# A minibinder against a PIN domain protein

The starting design is a 70-residue helical minibinder that lays its second and third helices against a PIN domain-containing protein from Candidatus Gottesmanbacteria.

Starting binder: MSEEEIRELLESLKRRVREIKDRKFDNEEILVLLWFIFFVLSHAKKKGDEELRKEAKELLDELLDFIASN

Target: MISIVDTDALIGLAKPDDPLHARAENIQKRLHDSSARFMLSPTTLAEFSLVGLQRLGVSGVKQTLAVILRSDSIVESVSNGDTRAAFMLYEKQTTKDNSFCDCVVMVLATRLHADCIFSFDQGYTKNGFMLAESFIKKRQ

This is the structural model for those sequences.
């Protein structure tokens, strides 16, 4: 079982007063109890680092990154092929609803045959991907 | 990617981080720099290259401190 972790899930997990904190913790626990492997791209870590500075402060970002980088979570390589596919997906959008980082997440989810994306962004469901919260409810 | 290529990338990233401290930058530039620093960190973890990991981590911390102060 594979879950691709996105930036908003990382923020939700790292910030106790985030509105999504309790939901993010429950999803992470349920996936962990099901022996899911959590996978992230370097682009997700980059986005988290930049966005998280405002939400967590530099100390909070560094602390969260230290946990992720020491964990068994897999920082998955983004190949030249993955990058090209993500760029093509990004350029096809007429309204740019998904960022380039979102497109990398989707390309990785496809290549790795991920069971879900750990995110709360409905943009992924519009592109045919299963969100982690829906995935764990479906398995109940 | 070879060990020589990763080391060249890291040295290029160090130069780029120094350059942005002296000029105006945007979030896209920062994202690209962070992306490649995490790529180097991931490679270092896979290879067990502690020296490379420490150098890349120091660069990461330097960049994060700079962004946070600006």
């Amino acid at each position: 079982m594979i879950s691709i972790v996105d930036t908003d899930a990382l923020i939700g997990l790292a910030k106790p007063d985030d509105p999504l904190h309790a939901r993010a913790e429950n999803i992470q626990k349920r996936l962990h109890d099901s022996s899911a492997r959590f996978m992230l791209s370097p682009t997700t870590l980059a986005e988290f680092s930049l966005v998280g500075l405002q939400r967590l402060g530099v100390s909070g970002v560094k602390q969260t990154l230290a946990v992720i980088l020491r964990s068994d979570s897999i920082v998955e390589s983004v190949s030249n092929g993955d990058t090209r596919a993500a760029f093509m997906l990004y350029e096809k959008q007429t309204t740019k609803d998904n960022s380039f980082c979102d497109c990398v997440v989707m390309v990785l989810a496809t290549r790795l045959h991920a069971d879900c994306i750990f995110s709360f962004d409905q943009g992924y469901t519009k592109n045919g991907f299963m969100l982690a919260e829906s995935f764990i409810k479906k398995r109940q | 990617m070879s060990e020589e290529e990763i080391r060249e990338l890291l040295e290029s990233l160090k130069r780029r981080v120094r350059e942005i401290k002296d000029r105006k930058f945007d979030n896209e530039e920062i994202l690209v720099l962070l992306w490649f620093i995490f790529f180097v960190l991931s490679h270092a973890k896979k290879k067990g290259d502690e020296e490379l990991r420490k150098e890349a981590k120091e660069l990461l911390d330097e960049l994060l401190d700079f962004i946070a102060s600006n």

Binder helix 2 supplies most of the contact. Its N27, I30, L31 and L34 lie along the target helix bearing A46, E47, S49 and L50. Binder W35 rests on target P42, T43 and V78, and binder F38 nestles among target P42, L45, A46 and L65. Farther along, binder S42 hydrogen bonds to the target backbone at V75, and binder K45 does so at L69 and S71. On helix 3, binder D61, L64, I67 and A68 cover target L53, V58 and K62, while binder D65 forms a salt bridge with that lysine.

All structures and binding changes here come from computer predictions, not laboratory measurements. Every swap is in the binder, and each design is compared with the working design, the best one up to that point.

## The tip of helix 3 and the flanks of helix 2

What happens when I67L/A68F reshapes the tip of helix 3? Predicted binding is reduced, and the starting design stays. Binder I67 originally touches target L53, and A68 touches target V58, but the new design cannot be placed reliably on the target. A phenyl ring may be too large for a spot that holds a methyl group, though the altered branching at position 67 could also matter.

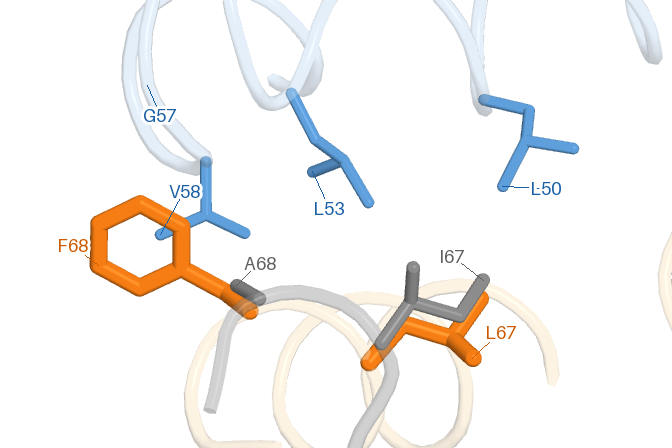
The I67L/A68F swaps beside target L50, L53, G57 and V58, with old side chains in gray, new ones in orange and target residues in blue. Only one of the repeated predictions is pictured each time, with dashes for its possible hydrogen bonds; only those that persist from model to model count as bonds in the text.

Does it matter if K46M removes a positive charge from helix 2? Predicted binding is essentially unchanged, and the swap is not kept. Neither lysine nor methionine holds a lasting contact with the target, so the added hydrophobic surface probably has nothing to settle against.

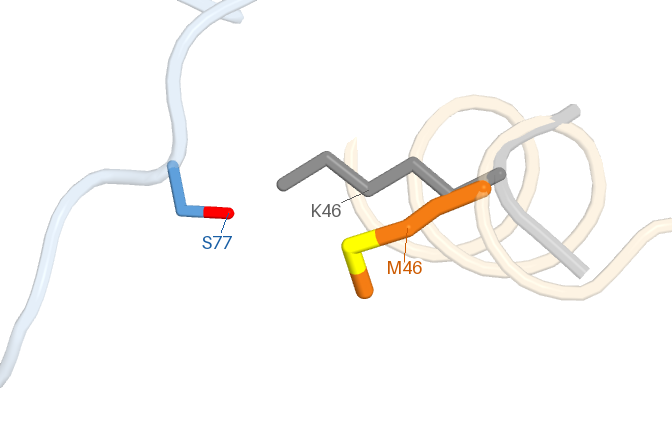
The K46M swap near target S77.

How does the interface respond to an acid at position 34, through L34E? Predicted binding is weaker, so leucine stays. Binder L34 lies against target A46 and S49, and with glutamate there is no dependable bound arrangement. Neither of those small target residues offers a positive charge, so burying a carboxylate there would likely strip away its water for little return.

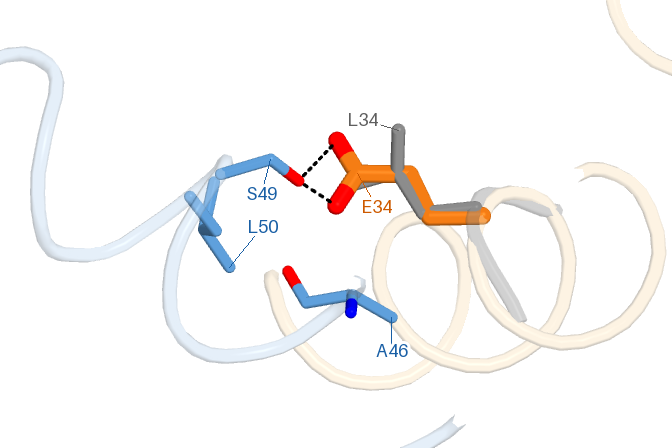
The L34E swap with target A46, S49 and L50.

## The middle of helix 2 and its surroundings

And what of an acid at position 39, through F39E? Predicted binding is greatly improved, and this becomes the working design. Binder F39 only grazes target P42. The glutamate rests against target P42 and S77, and hydrogen bonds to S77 and to the backbone of V78. This target loop presents polar groups that a phenyl ring cannot satisfy, which plausibly explains the gain. The same side chain that fares poorly at position 34 finds partners here.

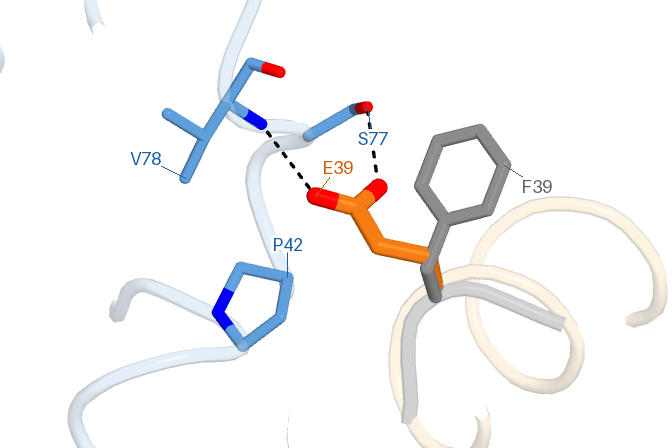
The F39E swap with target P42, S77 and V78.

What follows when F38W/L41R brings in a larger ring and a long, charged side chain? Predicted binding is much weaker, and both swaps are dropped. Binder W38 keeps the phenylalanine's neighbors and adds target L69, which R41 also meets more fully than leucine did. Elsewhere, however, binder K45 loses its hydrogen bonds to the backbone of target L69 and S71, and binder L64 leaves target V61 and picks up S49. The added bulk may shift the whole binder, though neither swap can be blamed alone.

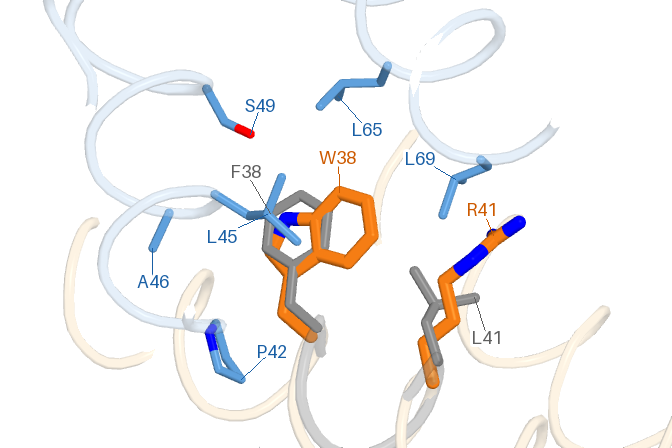
The F38W/L41R swaps among target P42, L45, A46, S49, L65 and L69.

Does K24P, a proline in the loop before helix 2, make a difference? Predicted binding stays about level, so lysine remains. Proline restricts the backbone and can stiffen a loop, but neither residue engages the target consistently, and any stiffening brings no evident benefit.

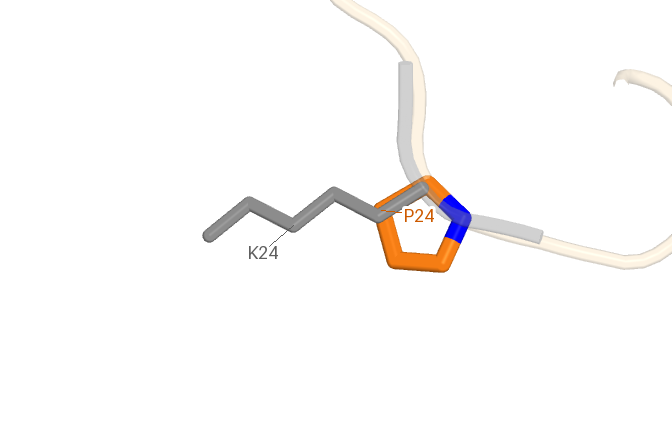
The K24P swap in a binder loop, with no target residue close enough to show.

What does W35H do, trading a broad ring for a smaller, more polar one? It leaves predicted binding about the same, and the working design keeps tryptophan. Histidine still touches target P42, T43 and V78. It gives up target F100 but hydrogen bonds to both the side chain and the backbone of T43. The polar contacts may roughly repay the lost aromatic surface.

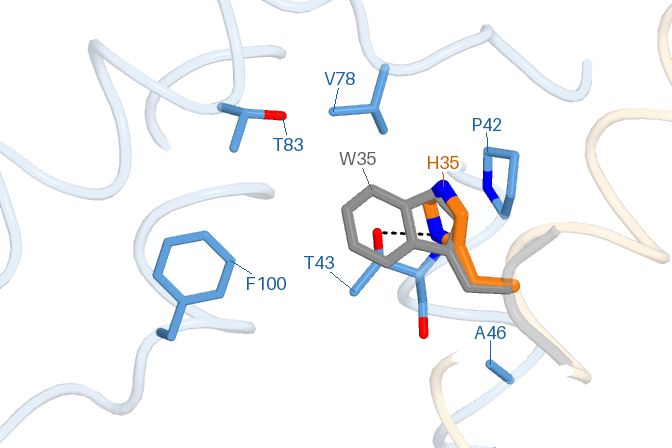
The W35H swap with target P42, T43, V78 and F100 among its neighbors.

How about K45R, which keeps the charge but changes the group that carries it? Predicted binding is effectively unchanged, and lysine stays. Arginine preserves the hydrogen bonds to the backbone of target L69 and S71, reaches that of S73 as well, and leans on L69. Both side chains can donate to backbone carbonyls, so lysine may already provide most of what this site rewards.

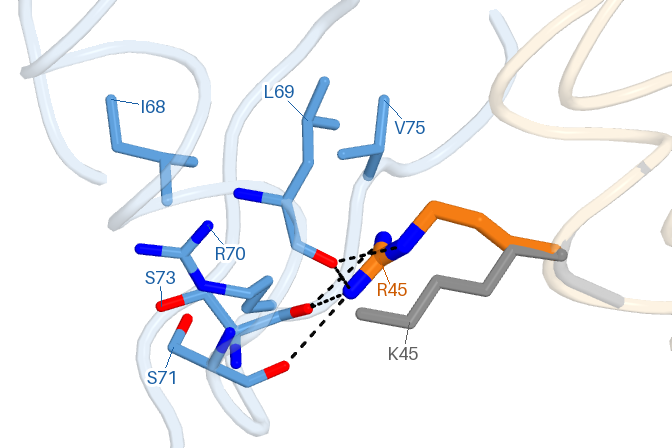
The K45R swap beside target I68, L69, R70, S71, S73 and V75.

What comes of placing tyrosine and tryptophan side by side with F38Y/E39W? Predicted binding is sharply reduced, and the pair is discarded. No trustworthy placement emerges, so only the old contacts can guide us. Tryptophan removes the carboxylate that bonds to target S77 and V78, while tyrosine adds a hydroxyl to a ring surrounded by target P42, L45, A46 and L65. Either could be costly.

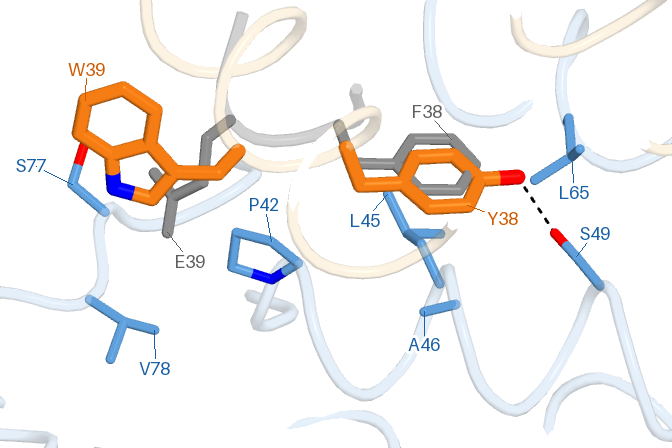
The F38Y/E39W swaps with target P42, L45, A46, S49, L65, S77 and V78.

What if position 38 changes alone, as F38K? Predicted binding is far weaker, so phenylalanine stays. The lysine design has no convincing bound position. Target P42, L45, A46 and L65 form a nonpolar patch, and a flexible, charged chain is presumably a poor substitute for the flat ring that covers it. Here the loss can be assigned to position 38 itself.

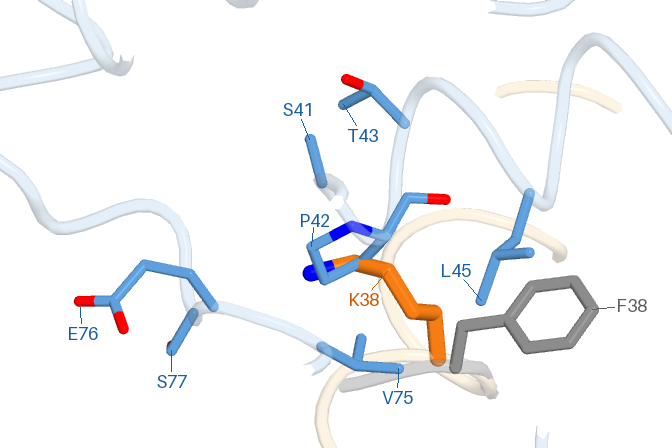
The F38K swap, overlaid on the earlier design's pose, near target P42, T43, L45, V75 and S77.

## The adjoining faces of helices 2 and 3

What is the effect of neutralizing an acid on helix 3 with D65N? Predicted binding holds steady, and the swap is not carried forward. The salt bridge from binder D65 to target K62 becomes a hydrogen bond to the same lysine. The charge pairing therefore seems dispensable, as is often true where water competes for both partners.

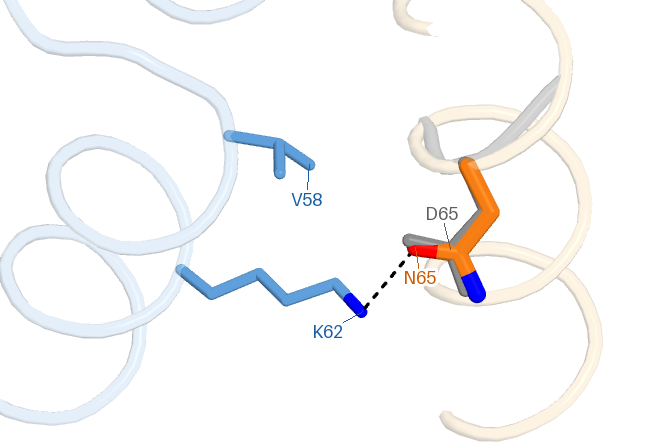
The D65N swap with target V58 and K62.

How does F38M/I67W fare, with a swap on each helix? Predicted binding is greatly reduced, and neither is kept. Binder F38 covers the patch around target L45 and L65, and binder I67 touches target L53, but where their replacements sit is uncertain. Methionine is hydrophobic yet lacks the ring's shape, and tryptophan may crowd the helix tip. This design cannot separate those possibilities.

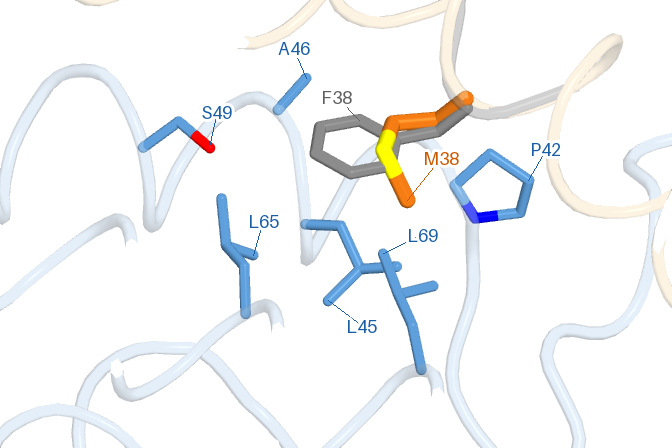
The F38M swap, overlaid on the earlier design's pose, with target P42, L45, A46, S49, L65 and L69.

Does E39D, the same charge on a shorter side chain, change anything? Predicted binding is much weaker, and glutamate is retained. Aspartate only brushes target P42 and S77, and the hydrogen bonds to S77 and the V78 backbone are gone. Negative charge alone is evidently insufficient: the carboxylate seems to need glutamate's extra methylene to reach the loop.

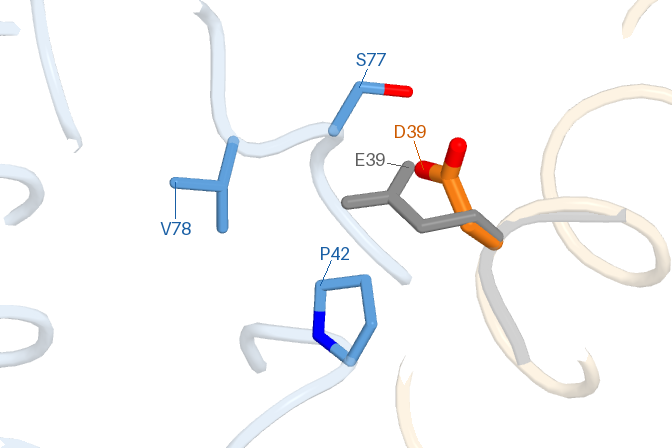
The E39D swap beside target P42, S77 and V78.

What happens when F38W/L64S enlarges one side chain and shrinks another? Predicted binding falls steeply, leaving the working design as it is. Binder W38 loses target A46, gains L69 and V75, and hydrogen bonds to S49. Binder L64 rests on target V61 and K62, whereas serine merely skims L53 and V58. Binder L31 also slides from target A46 and E47 to L50. A displaced helix 2, lost hydrophobic cover on helix 3, or both could be responsible.

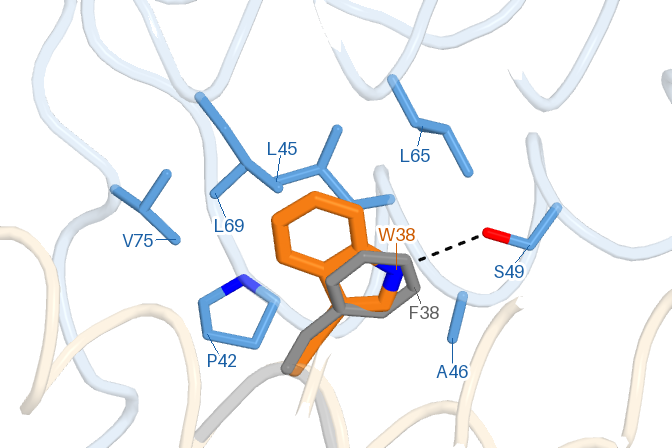
The F38W swap among target P42, L45, A46, S49, L65, L69 and V75.

And if L31M/L41Y replaces two leucines along helix 2? Predicted binding is about the same, so both leucines stay. Methionine keeps target A46 and E47 and adds L50, while tyrosine settles against target L69. Meanwhile binder K45 loses its bond to the target S71 backbone, and binder L64 loses target V61. The gains and losses may simply cancel.

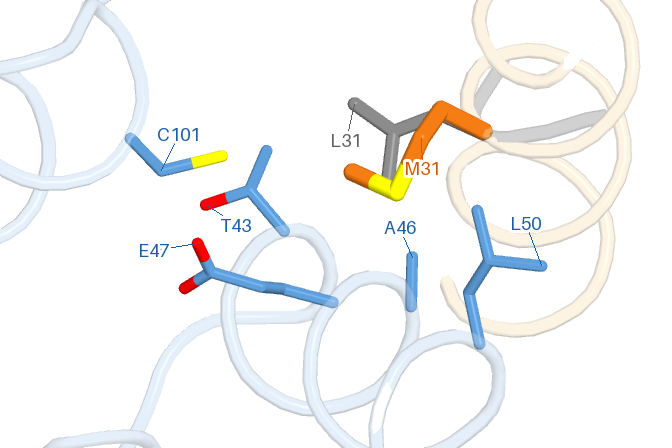
The L31M swap with target T43, A46, E47, L50 and C101.

What does D65W do, putting a large aromatic group in place of an acid? Predicted binding hardly moves, and aspartate remains. Tryptophan gives up the salt bridge to target K62 and lies on target V58, which binder A68 no longer touches. Binder D61 now pairs with that lysine, suggesting that a neighboring acid can take over the role.

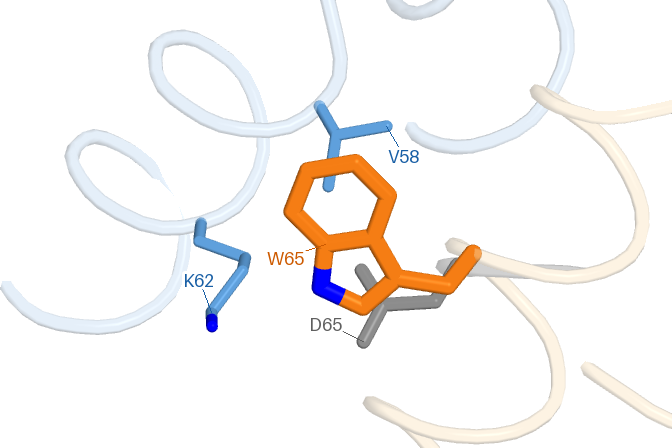
The D65W swap beside target V58 and K62.

How do two close chemical relatives perform in L34I/F38Y? Predicted binding is strongly reduced, and the pair is set aside. Both new residues keep the old partners, with I34 adding target L50 and Y38 hydrogen bonding to target S49. Those local contacts do not explain the drop. Farther away, binder N27 loses target L50 and binder L64 loses target V61 and K62, so one or both swaps may alter how the helices sit.

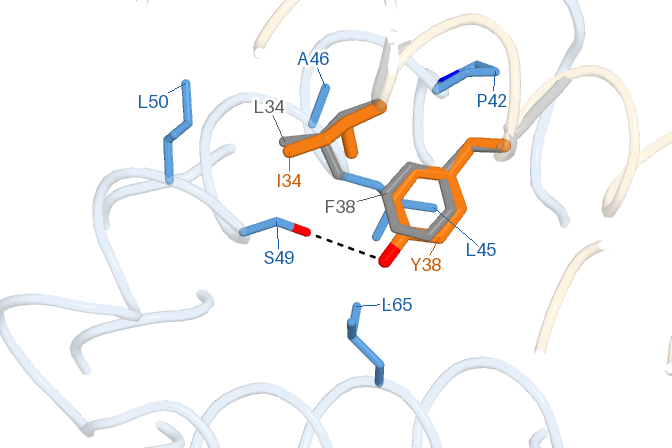
The L34I/F38Y swaps with target P42, L45, A46, S49, L50 and L65.

## Along helix 3

What results when R53F/K54E replaces two positive residues early in helix 3? Predicted binding is stronger, and both swaps join F39E in the working design. Neither original residue has a stable target partner. Now binder F53 lies against target L69 and R70, and binder E54 forms a salt bridge with R70. A ring suits the leucine and the arginine's hydrocarbon stem, while an acid complements the charged tip. Removing positive charge near that arginine may also help, but each swap's share is unknown.

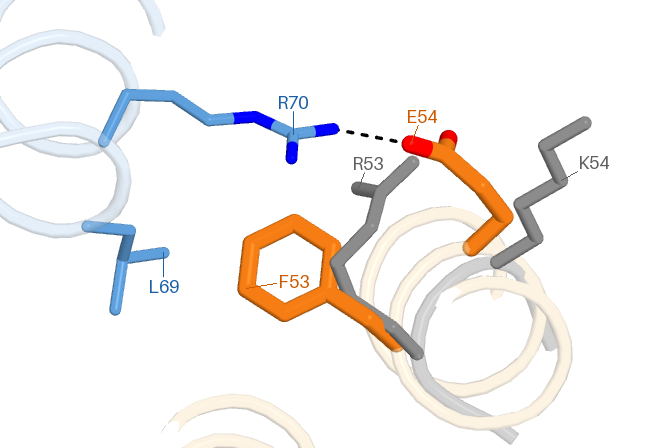
The R53F/K54E swaps with target L69 and R70.

What about a phenylalanine farther down the same helix, through D61F? Predicted binding is little changed, and the swap is not adopted. The ring touches target K62 as the aspartate does, while binder L64 loses its contact with that lysine. The larger side chain appears to redistribute contact without adding a new partner.

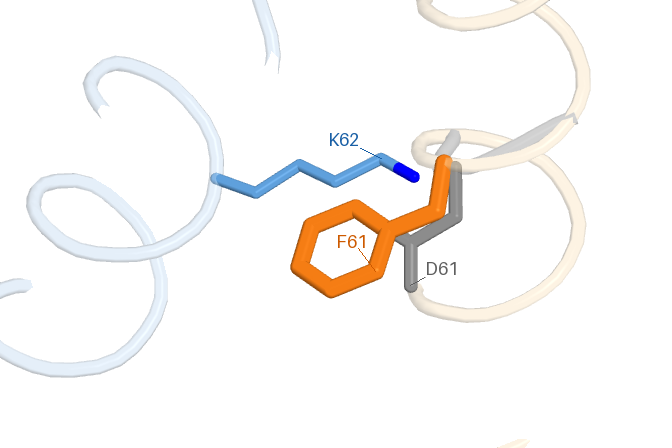
The D61F swap beside target K62.

## The whole interface

The best design overall carries F39E/R53F/K54E. Its predicted binding is much stronger than that of the starting design, and its interface is modelled with confidence.

Final binder: MSEEEIRELLESLKRRVREIKDRKFDNEEILVLLWFIFEVLSHAKKKGDEELFEEAKELLDELLDFIASN

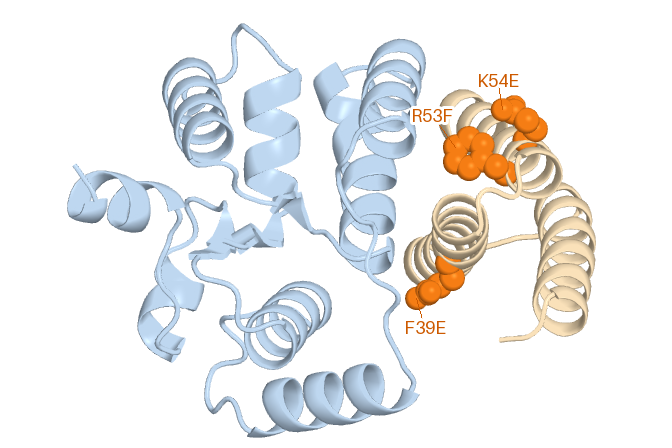
The final complex, with the target in pale blue, the binder in pale orange and the F39E/R53F/K54E side chains as orange spheres.

So what does this target want from a binder? The predictions favor a hydrophobic center on helix 2, with binder F38 on target P42, L45, A46 and L65, and binder L34 on target A46 and S49. The charged swaps L34E and F38K each weaken predicted binding. Every design with tryptophan, tyrosine or methionine at position 38 also fares much worse, although each carries a second swap, so phenylalanine is the best-supported choice.

Around that center, the predictions favor polar groups that reach their partners. Binder position 39 calls for glutamate to meet target S77 and the V78 backbone, and the shorter aspartate is to be avoided. Lysine or arginine at binder position 45 serves the target backbone around L69 and S71. On helix 3, binder F53 and E54 together extend the interface to target L69 and R70. Binder L64, I67 and A68 are safest left alone, though that evidence comes only from paired swaps.

Binder positions 24, 35, 46, 61 and 65 tolerate the swaps tried without a predicted gain, as do 31 and 41 in L31M/L41Y. Extra bulk or a new hydrogen bond is not enough by itself: the predictions favor additions that engage nearby target surface while the existing interface stays seated.